# Candidate-by-candidate notes on a minibinder for KdsC

Target: 3-deoxy-D-manno-octulosonate 8-phosphate phosphatase KdsC, from Bacillales.

Target sequence: MREKAKKIKAFIMDVDGTLTDGKIYIGDKGEVFKAFNVKDGYGIKMLIENGITPIIITGRNSEIVKKRAEELNIKEVYQGIDNKVETYEQIKLNLGLKDEEFAFVGDDLNDYALMEKVGLKLVVNNCSEELVKIADYQSSLNGGEGAVRDVINRLLTAK

Starting binder, 65 residues: QLSRREYLKRMVEFAEDNEEFREAVQERRAEFLKSKNYSPDEFFRQNFGPGGPAYKLFERLARQQ

The two are predicted to dock like this:
């Protein structure tokens, strides 16, 4: 992990199940709120301060996510994504970075193909077992409970 | 669509191995970020679409191979 961490210039995050605990709060008119962890927010600030670009990729399209990203000064936000690998190719071009310069943190099987491509592969404690087999590091904390902050701390300490 | 997807894949593969291309894109993005209205999709369309700076740079550098 230490050698890979030194190369990282961008940090890609899933939202549901990674920045949140994976619960979906559905009301009569659709999703009503998301619960984020403030420790993760501070971790993202630390990424920016260290010259690492934070990136959100999510299959859902949510004003809640947009507002949280604005709050944290995350400028790379990709919502409503059908194919995360195709979006990743766009991200690589936009940022002018190689596979080895990306880290990704995720929680479920729809992240597997993207995880295979990035240089540093990170997972939350309560992720799908298949992701653990290819992960470089698994947090001891669950999604939404500080896991993203934990992997960020690990990444920054290893640089 | 099919042609665009294949062209994108070729640019991604080229950029992986071409530092000059990647650095030019990084510089262009840094300039674009000074805008109040930064959008990843708009940057992509303007820069990598036909006639865009990165599109032109890709075609020039690929011919030198």
């Amino acid at each position: 992990m230490r050698e890979k961490a030194k190369k990282i210039k961008a940090f890609i995050m899933d939202v549901d199940g990674t920045l949140t605990d994976g619960k979906i709060y559905i009301g009569d008119k659709g999703e009503v709120f998301k619960a984020f962890n403030v420790k993760d927010g501070y971790g993202i600030k630390m990424l920016i301060e260290n010259g690492i670009t934070p990136i959100i990729i999510t299959g859902r399209n949510s004003e809640i996510v947009k507002k949280r990203a604005e709050e944290l000064n995350i400028k790379e936000v990709y919502q409503g994504i059908d194919n995360k690998v195709e979006t990743y190719e766009q991200i690589k071009l936009n940022l002018g970075l190689k596979d080895e310069e990306f880290a990704f943190v995720g929680d479920d099987l729809n992240d597997y193909a993207l995880m295979e491509k990035v240089g540093l592969k990170l997972v939350v404690n309560n992720c799908s077992e298949e992701l653990v087999k290819i992960a470089d590091y698994q947090s001891s904390l669950n999604g939404g409970e500080g896991a993203v902050r934990d992997v960020i701390n690990r990444l920054l300490t290893a640089k | 669509q099919l042609s665009r997807r294949e062209y994108l894949k070729r640019m991604v593969e080229f950029a992986e191995d071409n530092e000059e291309f990647r650095e030019a894109v990084q510089e262009r993005r840094a300039e674009f970020l000074k805008s109040k209205n930064y959008s990843p999709d708009e940057f992509f369309r303007q820069n990598f679409g036909p006639g865009g700076p990165a599109y032109k740079l890709f075609e020039r550098l690929a011919r030198q191979q």

The structures and binding effects described here all come from computation; none has been measured.

## 1. Arg29→Leu + Phe48→Trp

Both substitutions are on the binder. Arg29, in helix 2, forms a salt bridge with the target's Glu76 and packs against its Leu95. Phe48, in helix 3, rests on the target's Leu93 and Asn94.

The candidate ranks far lower than the starting design, which remains the running best. The model no longer places the complex reliably, so new contacts cannot be read. Leucine has no charge to pair with Glu76, which probably contributes, but the pair does not separate that loss from the effect of the larger tryptophan.

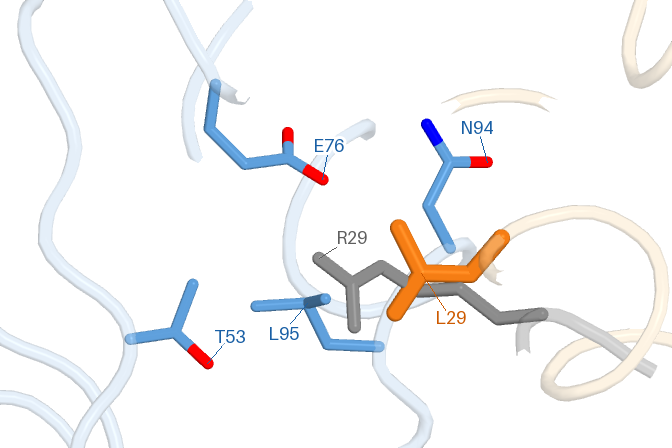
Close-up of Arg29→Leu, with the old side chain in gray, the new one in orange and target residues Thr53, Glu76, Asn94 and Leu95 in blue. Dashes in these pictures mark polar contacts in a single prediction; the description keeps to bonds found in a majority of the models.

## 2. Pro40→Ser + Phe44→Thr

Both positions lie in binder helix 3. Pro40 packs on the target's Glu76 and Tyr78, and its backbone hydrogen-bonds to Asn94. Phe44 covers the target's Gln90, Leu93 and Asn94.

This candidate is predicted to destabilize the complex severely, and the running best stays put. Ser40 keeps only Tyr78. Thr44 still packs on Gln90 and gains a hydrogen bond to Asn94, but loses Leu93; the binder's Asp41 also loses its hydrogen bond to Gln90. A likely reason is that the small threonine cannot replace phenylalanine's greasy surface, though the serine may share the blame.

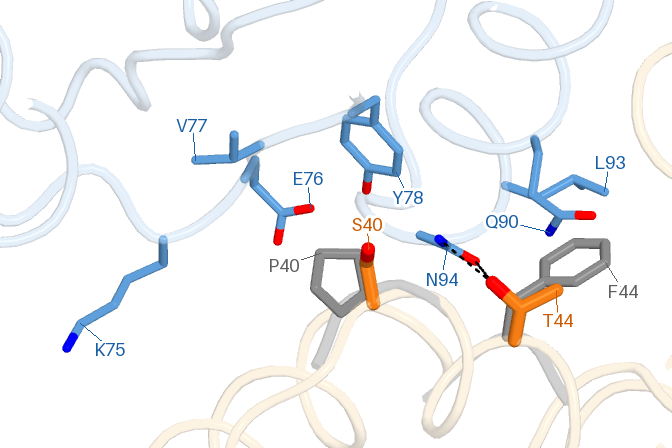
Close-up of Pro40→Ser and Phe44→Thr beside target residues Lys75, Glu76, Val77, Tyr78, Gln90, Leu93 and Asn94.

## 3. Phe43→Val + Phe48→Tyr

Two helix 3 aromatics change here. Phe43 packs on the target's Asn94; Phe48 packs on Leu93 and Asn94.

Again the candidate falls far below the running best, which is kept. There is no dependable model of the new contacts. Valine offers less surface than phenylalanine, and tyrosine brings a polar hydroxyl to a partly greasy contact. Either could plausibly hurt, and the result does not say which does.

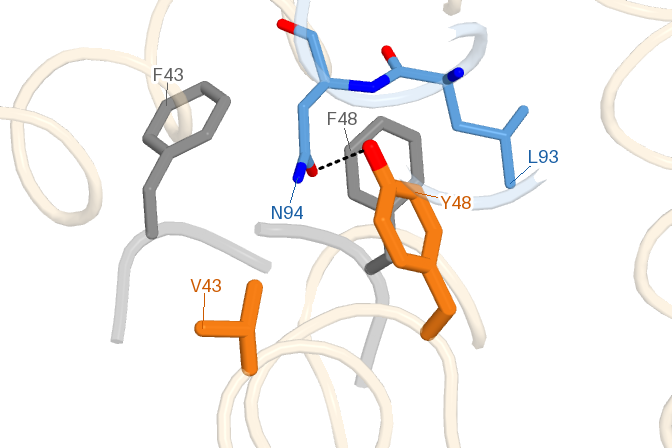
Close-up of Phe48→Tyr and Phe43→Val beside target residues Leu93 and Asn94.

## 4. Gln26→Arg + Arg29→Phe

Both residues sit in binder helix 2. Gln26 packs on the target's Gly96, and its side chain hydrogen-bonds to that residue's backbone. Arg29 pairs with Glu76 and packs on Leu95.

The computed outcome is a large loss, and the starting design is still the running best. Arg26 keeps both Gly96 contacts and adds packing on Leu97, while the binder's Arg22 gives up its own Leu97 contact. Phe29 still packs on Leu95 but no longer has a partner in Glu76. Since the contacts at 26 survive, the missing salt bridge at 29 is the likelier weakness, although the two substitutions were not tested apart.

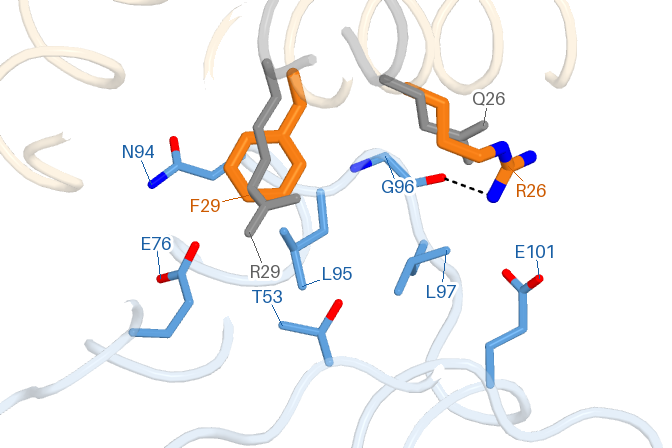
Close-up of Gln26→Arg and Arg29→Phe beside target residues Thr53, Glu76, Asn94, Leu95, Gly96, Leu97 and Glu101.

## 5. Glu16→His + Gln26→Phe

Glu16, in binder helix 1, forms a salt bridge with the target's Lys92, packs on Lys98 and hydrogen-bonds to the backbone of Asp99. It also sits near the acidic side chain of Asp99, a mild conflict. Gln26 holds Gly96 through packing and a hydrogen bond.

Ranked against the running best, this candidate is far worse and is not carried forward. His16 retains only the Lys98 packing. Phe26 loses Gly96 and merely grazes Leu95, and Arg22 loses Leu97. Phenylalanine's side chain cannot form the hydrogen bond that glutamine made, a probable part of the cost.

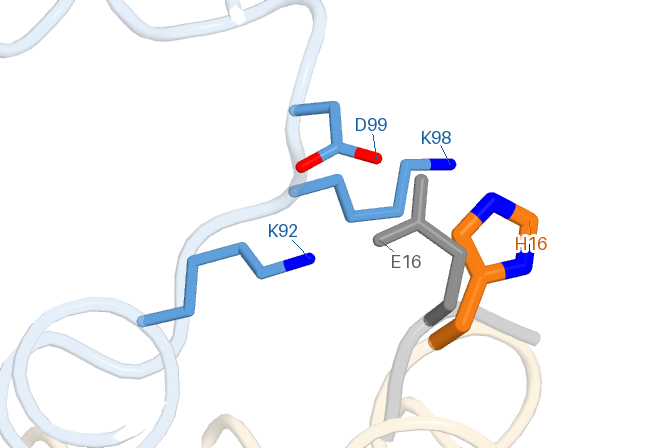
Close-up of Glu16→His beside target residues Lys92, Lys98 and Asp99.

## 6. Arg22→Lys + Phe44→Asn

Arg22, in binder helix 2, packs along the target's Gly96, Leu97 and Lys98, despite having the same charge as Lys98. Phe44, in helix 3, covers Gln90, Leu93 and Asn94.

The pair is predicted to destabilize the complex by a wide margin, leaving the running best unchanged. The modelled placement is too uncertain to list new contacts. Asparagine is small and polar, so it probably covers Leu93 poorly; the effect of lysine at 22 remains unresolved.

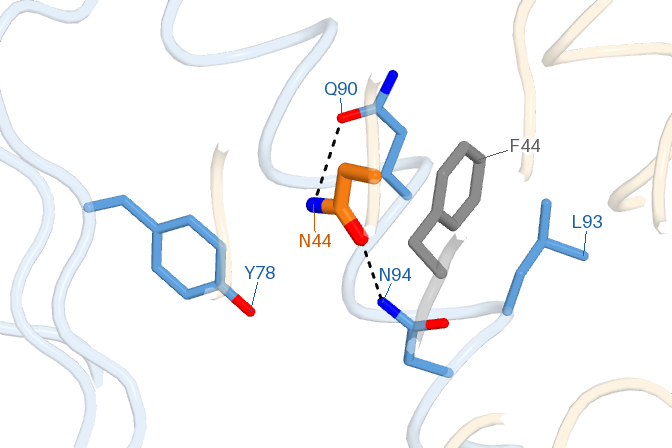
Close-up of Phe44→Asn beside target residues Tyr78, Gln90, Leu93 and Asn94.

## 7. Arg5→Ala + Pro40→Gln

Arg5, in binder helix 1, forms a salt bridge with the target's Glu86. Pro40 packs on Glu76 and Tyr78, with a backbone hydrogen bond to Asn94.

The candidate ranks far lower, so the starting design continues as the running best. Ala5 has no lasting contact with the target. Gln40 keeps both packing partners and its side chain hydrogen-bonds to the backbone of Lys75, but the Asn94 bond is gone, as is Asp41's bond to Gln90. Alanine cannot replace arginine's charge, a likely contributor alongside the changes around position 40.

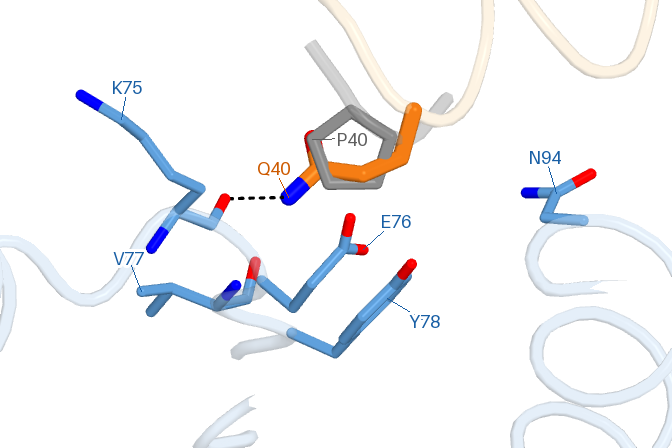
Close-up of Pro40→Gln beside target residues Lys75, Glu76, Val77, Tyr78 and Asn94.

## 8. Arg22→Leu + Phe48→Leu

Arg22 lies along the target's Gly96, Leu97 and Lys98; Phe48 packs on Leu93 and Asn94.

A large predicted loss follows, and neither substitution is kept. Leu22 still packs on Gly96 and Lys98 but not Leu97. Leu48 keeps both of its partners, while the neighboring binder residue Phe44 loses Leu93. Removing the positive charge near Lys98 does not rescue the candidate. Leucine's shorter reach at 22 may matter, but the modest contact changes do not fully explain so large a drop.

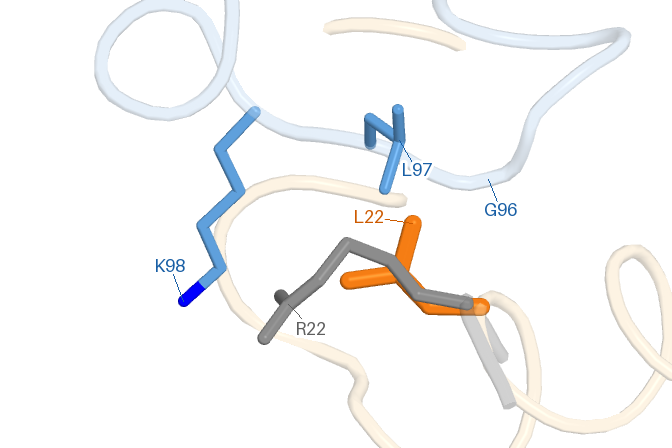
Close-up of Arg22→Leu beside target residues Gly96, Leu97 and Lys98.

## 9. Glu16→Ala + Gln26→Lys

Glu16 pairs with the target's Lys92, packs on Lys98 and bonds to the backbone of Asp99, whose acidic side chain is close by. Gln26 packs on Gly96 and hydrogen-bonds to its backbone.

This candidate ranks level with the running best, which is retained. Ala16 has only a glancing contact with Lys98. Lys26 still packs on Gly96 without the hydrogen bond, and Arg22 loses Leu97. The lost polar contacts may be worth little overall, perhaps because removing Glu16 also relieves its repulsion with Asp99; alternatively, one substitution may offset the other.

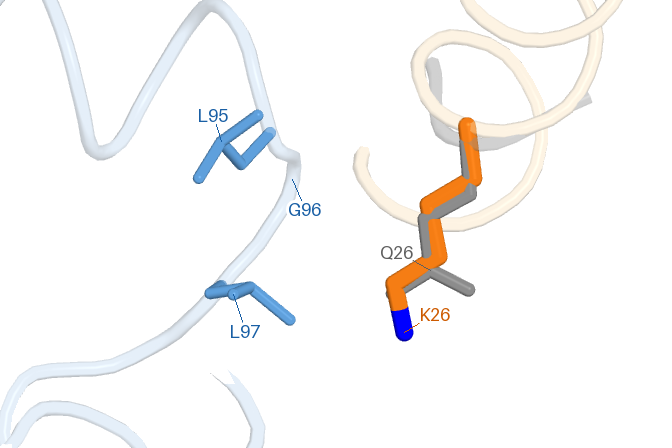
Close-up of Gln26→Lys beside target residues Leu95, Gly96 and Leu97.

## 10. Arg29→Ile + Phe44→Trp

Arg29 forms the salt bridge with the target's Glu76 and packs on Leu95. Phe44 covers Gln90, Leu93 and Asn94.

The result is a far lower rank, and the running best does not move. No trustworthy placement emerges for either new side chain. Isoleucine cannot pair with Glu76, a plausible cost. Tryptophan keeps the aromatic character at 44 but is bulkier; whether it fits is left open.

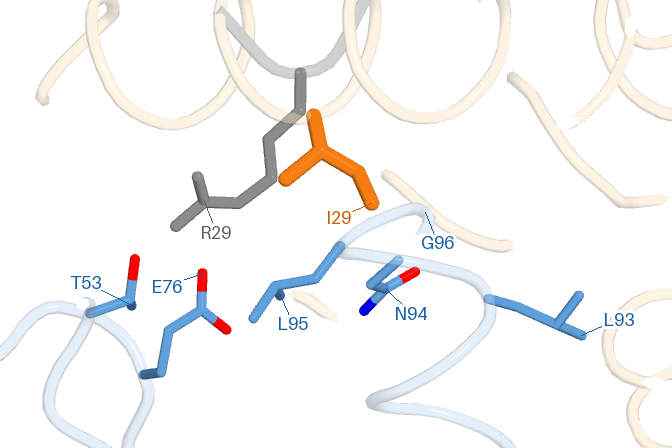
Close-up of Arg29→Ile, laid onto the earlier design's pose, beside target residues Thr53, Glu76, Leu93, Asn94, Leu95 and Gly96.

## 11. Leu8→Ala + Phe48→Leu

Leu8, in binder helix 1, packs on the target's Leu93. So does Phe48, from helix 3, which also touches Asn94.

The candidate is predicted to destabilize the complex, plainly though less drastically than many before it, and the running best stands. Ala8 hardly reaches Leu93. Leu48 keeps its two partners, but Phe44 loses Leu93 and Asp41 loses its bond to Gln90. Thinner greasy cover over Leu93 is the probable common thread.

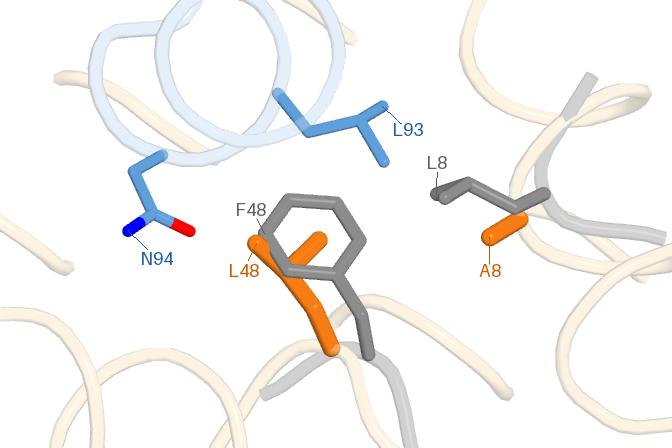
Close-up of Phe48→Leu and Leu8→Ala beside target residues Leu93 and Asn94.

## 12. Leu8→Arg + Gln26→Arg

Leu8 packs on the target's Leu93. Gln26 packs on Gly96, and its side chain bonds to that residue's backbone.

This candidate ranks higher and becomes the running best, with both substitutions carried forward. Arg8 gives up Leu93 but forms salt bridges with the target's Glu86 and Glu89 and packs on Glu86. Arg26 preserves both Gly96 contacts, and the binder's Val12 gains packing on Lys92. The new charge pairing at 8 is the likeliest source of the gain, though a contribution from Arg26 cannot be excluded.

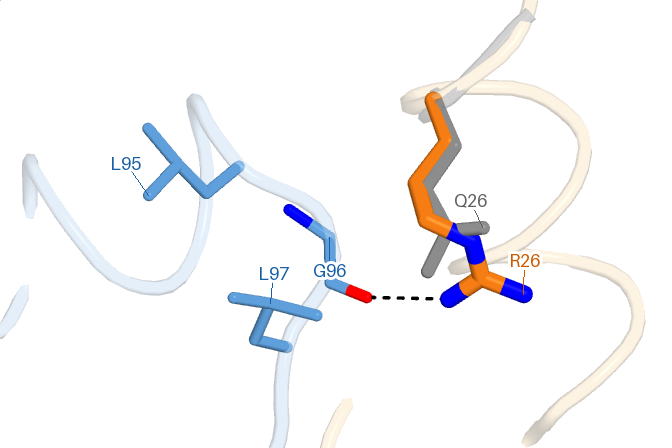
Close-up of Gln26→Arg beside target residues Leu95, Gly96 and Leu97.

## 13. Arg5→Glu + Arg26→Tyr

In the new running best, Arg5 pairs with the target's Glu86, while Arg26 packs on Gly96 and hydrogen-bonds to its backbone.

The candidate ranks far below that design and is set aside. Glu5 now faces Glu86 with the same negative charge. Tyr26 leaves Gly96 and only brushes Leu95. Elsewhere on the binder, Arg8 loses its pairing with Glu86, Val12 loses Lys92 and Val25 loses Gly96. Repulsion between Glu5 and Glu86 probably contributes, alongside the lost Gly96 contacts.

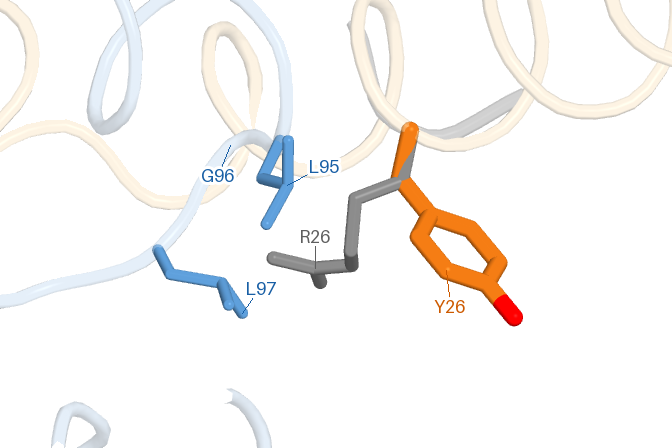
Close-up of Arg26→Tyr beside target residues Leu95, Gly96 and Leu97.

## 14. Glu16→Tyr + Phe43→Ser

Glu16 pairs with the target's Lys92, packs on Lys98 and bonds to the backbone of Asp99. Phe43 packs on Asn94.

Predicted binding drops sharply, so the candidate from trial 12 remains the running best. Tyr16 keeps only Lys98, and Ser43 barely meets Asn94. Tyr38 and Phe48 gain contacts with Asn94, but Pro40 loses its backbone bond there, Arg8 loses Glu89 and Val12 loses Lys92. Serine is probably too small to replace phenylalanine's packing; the share due to Tyr16 is unclear.

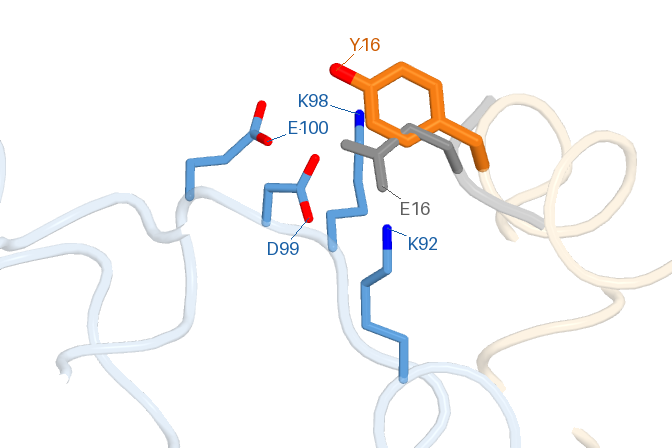
Close-up of Glu16→Tyr beside target residues Lys92, Lys98, Asp99 and Glu100.

## 15. Tyr7→Arg + Ala62→Arg

Tyr7 is in binder helix 1 and Ala62 in helix 4. Neither has a steady contact with the target.

The candidate ranks higher and takes over as the running best, carrying both arginines. Yet neither Arg7 nor Arg62 gains a steady target contact. Both substitutions add positive charge, but the contacts do not explain the improvement or assign it to either position.

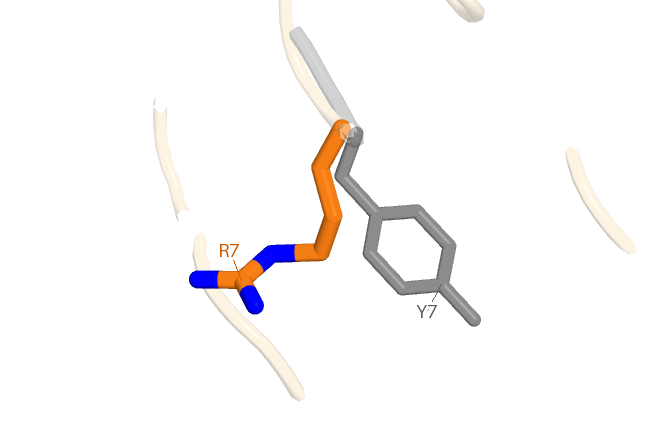
Close-up of Tyr7→Arg, with no target residue close enough to be drawn.

## 16. Arg22→Ile + Phe43→Leu

Arg22 packs on the target's Gly96, Leu97 and Lys98. Phe43, in helix 3, packs on Asn94.

This candidate is predicted to destabilize the complex strongly, and the running best is unchanged. The model gives no reliable position for the new side chains. Isoleucine is shorter than arginine and may cover less of the loop, but the loss cannot be divided between the two positions.

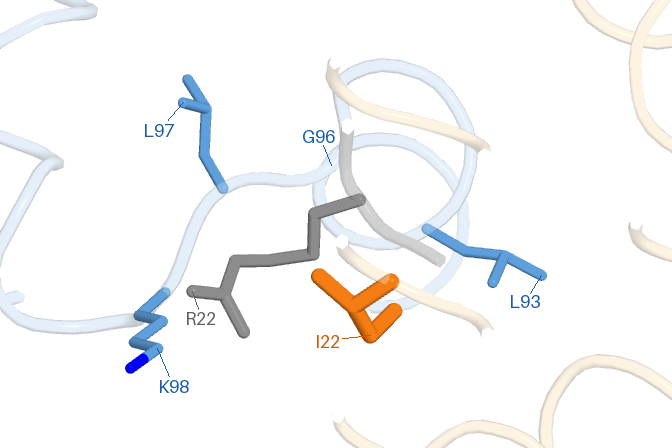
Close-up of Arg22→Ile beside target residues Leu93, Gly96, Leu97 and Lys98.

## The overall best and what this target wants

The overall best is the candidate from trial 15, which carries Tyr7→Arg, Leu8→Arg, Gln26→Arg and Ala62→Arg. It is predicted to rank far above the starting design.

Final sequence: QLSRRERRKRMVEFAEDNEEFREAVRERRAEFLKSKNYSPDEFFRQNFGPGGPAYKLFERLRRQQ

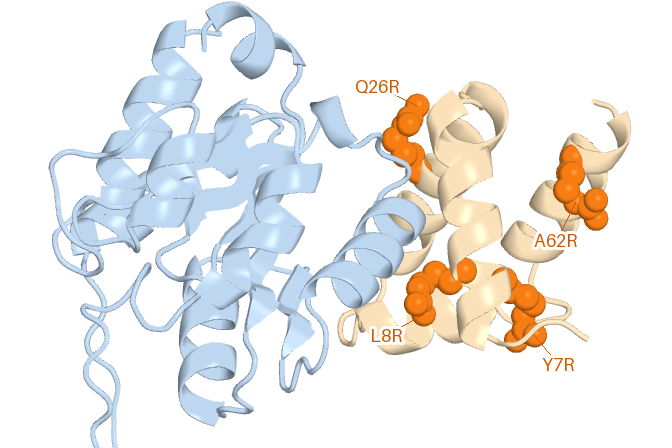
The whole final complex, with the target in pale blue, the binder in pale orange and the side chains that differ from the start as orange spheres.

The predictions favor positive charge from binder helix 1 against the target's acidic Glu86 and Glu89. Arginine at 8 does this in a winning pair, and arginine at 5 is worth keeping: alanine and glutamate there both appear in losing pairs. In helix 2, Arg29 matches Glu76; the uncharged leucine, phenylalanine and isoleucine all come with large losses.

Around Leu93 and Asn94, the predictions favor keeping the phenylalanines at 43, 44 and 48. Smaller or more polar replacements accompany losses, as does tryptophan at 44 or 48. Pro40 is also best left alone, since both polar replacements fall in losing pairs.

Along the Gly96 to Lys98 loop, Arg22 is the safer choice over lysine, leucine or isoleucine. Position 26 suits a long polar or basic side chain that keeps touching Gly96, whereas phenylalanine and tyrosine lose that contact. Glu16 looks less essential, because alanine there, paired with lysine at 26, leaves the ranking level.

These lessons keep their doubt: every candidate changes two positions, so no single substitution is proven responsible. The gain with arginines at 7 and 62 is also a reminder that visible contacts do not account for everything the predictions reward.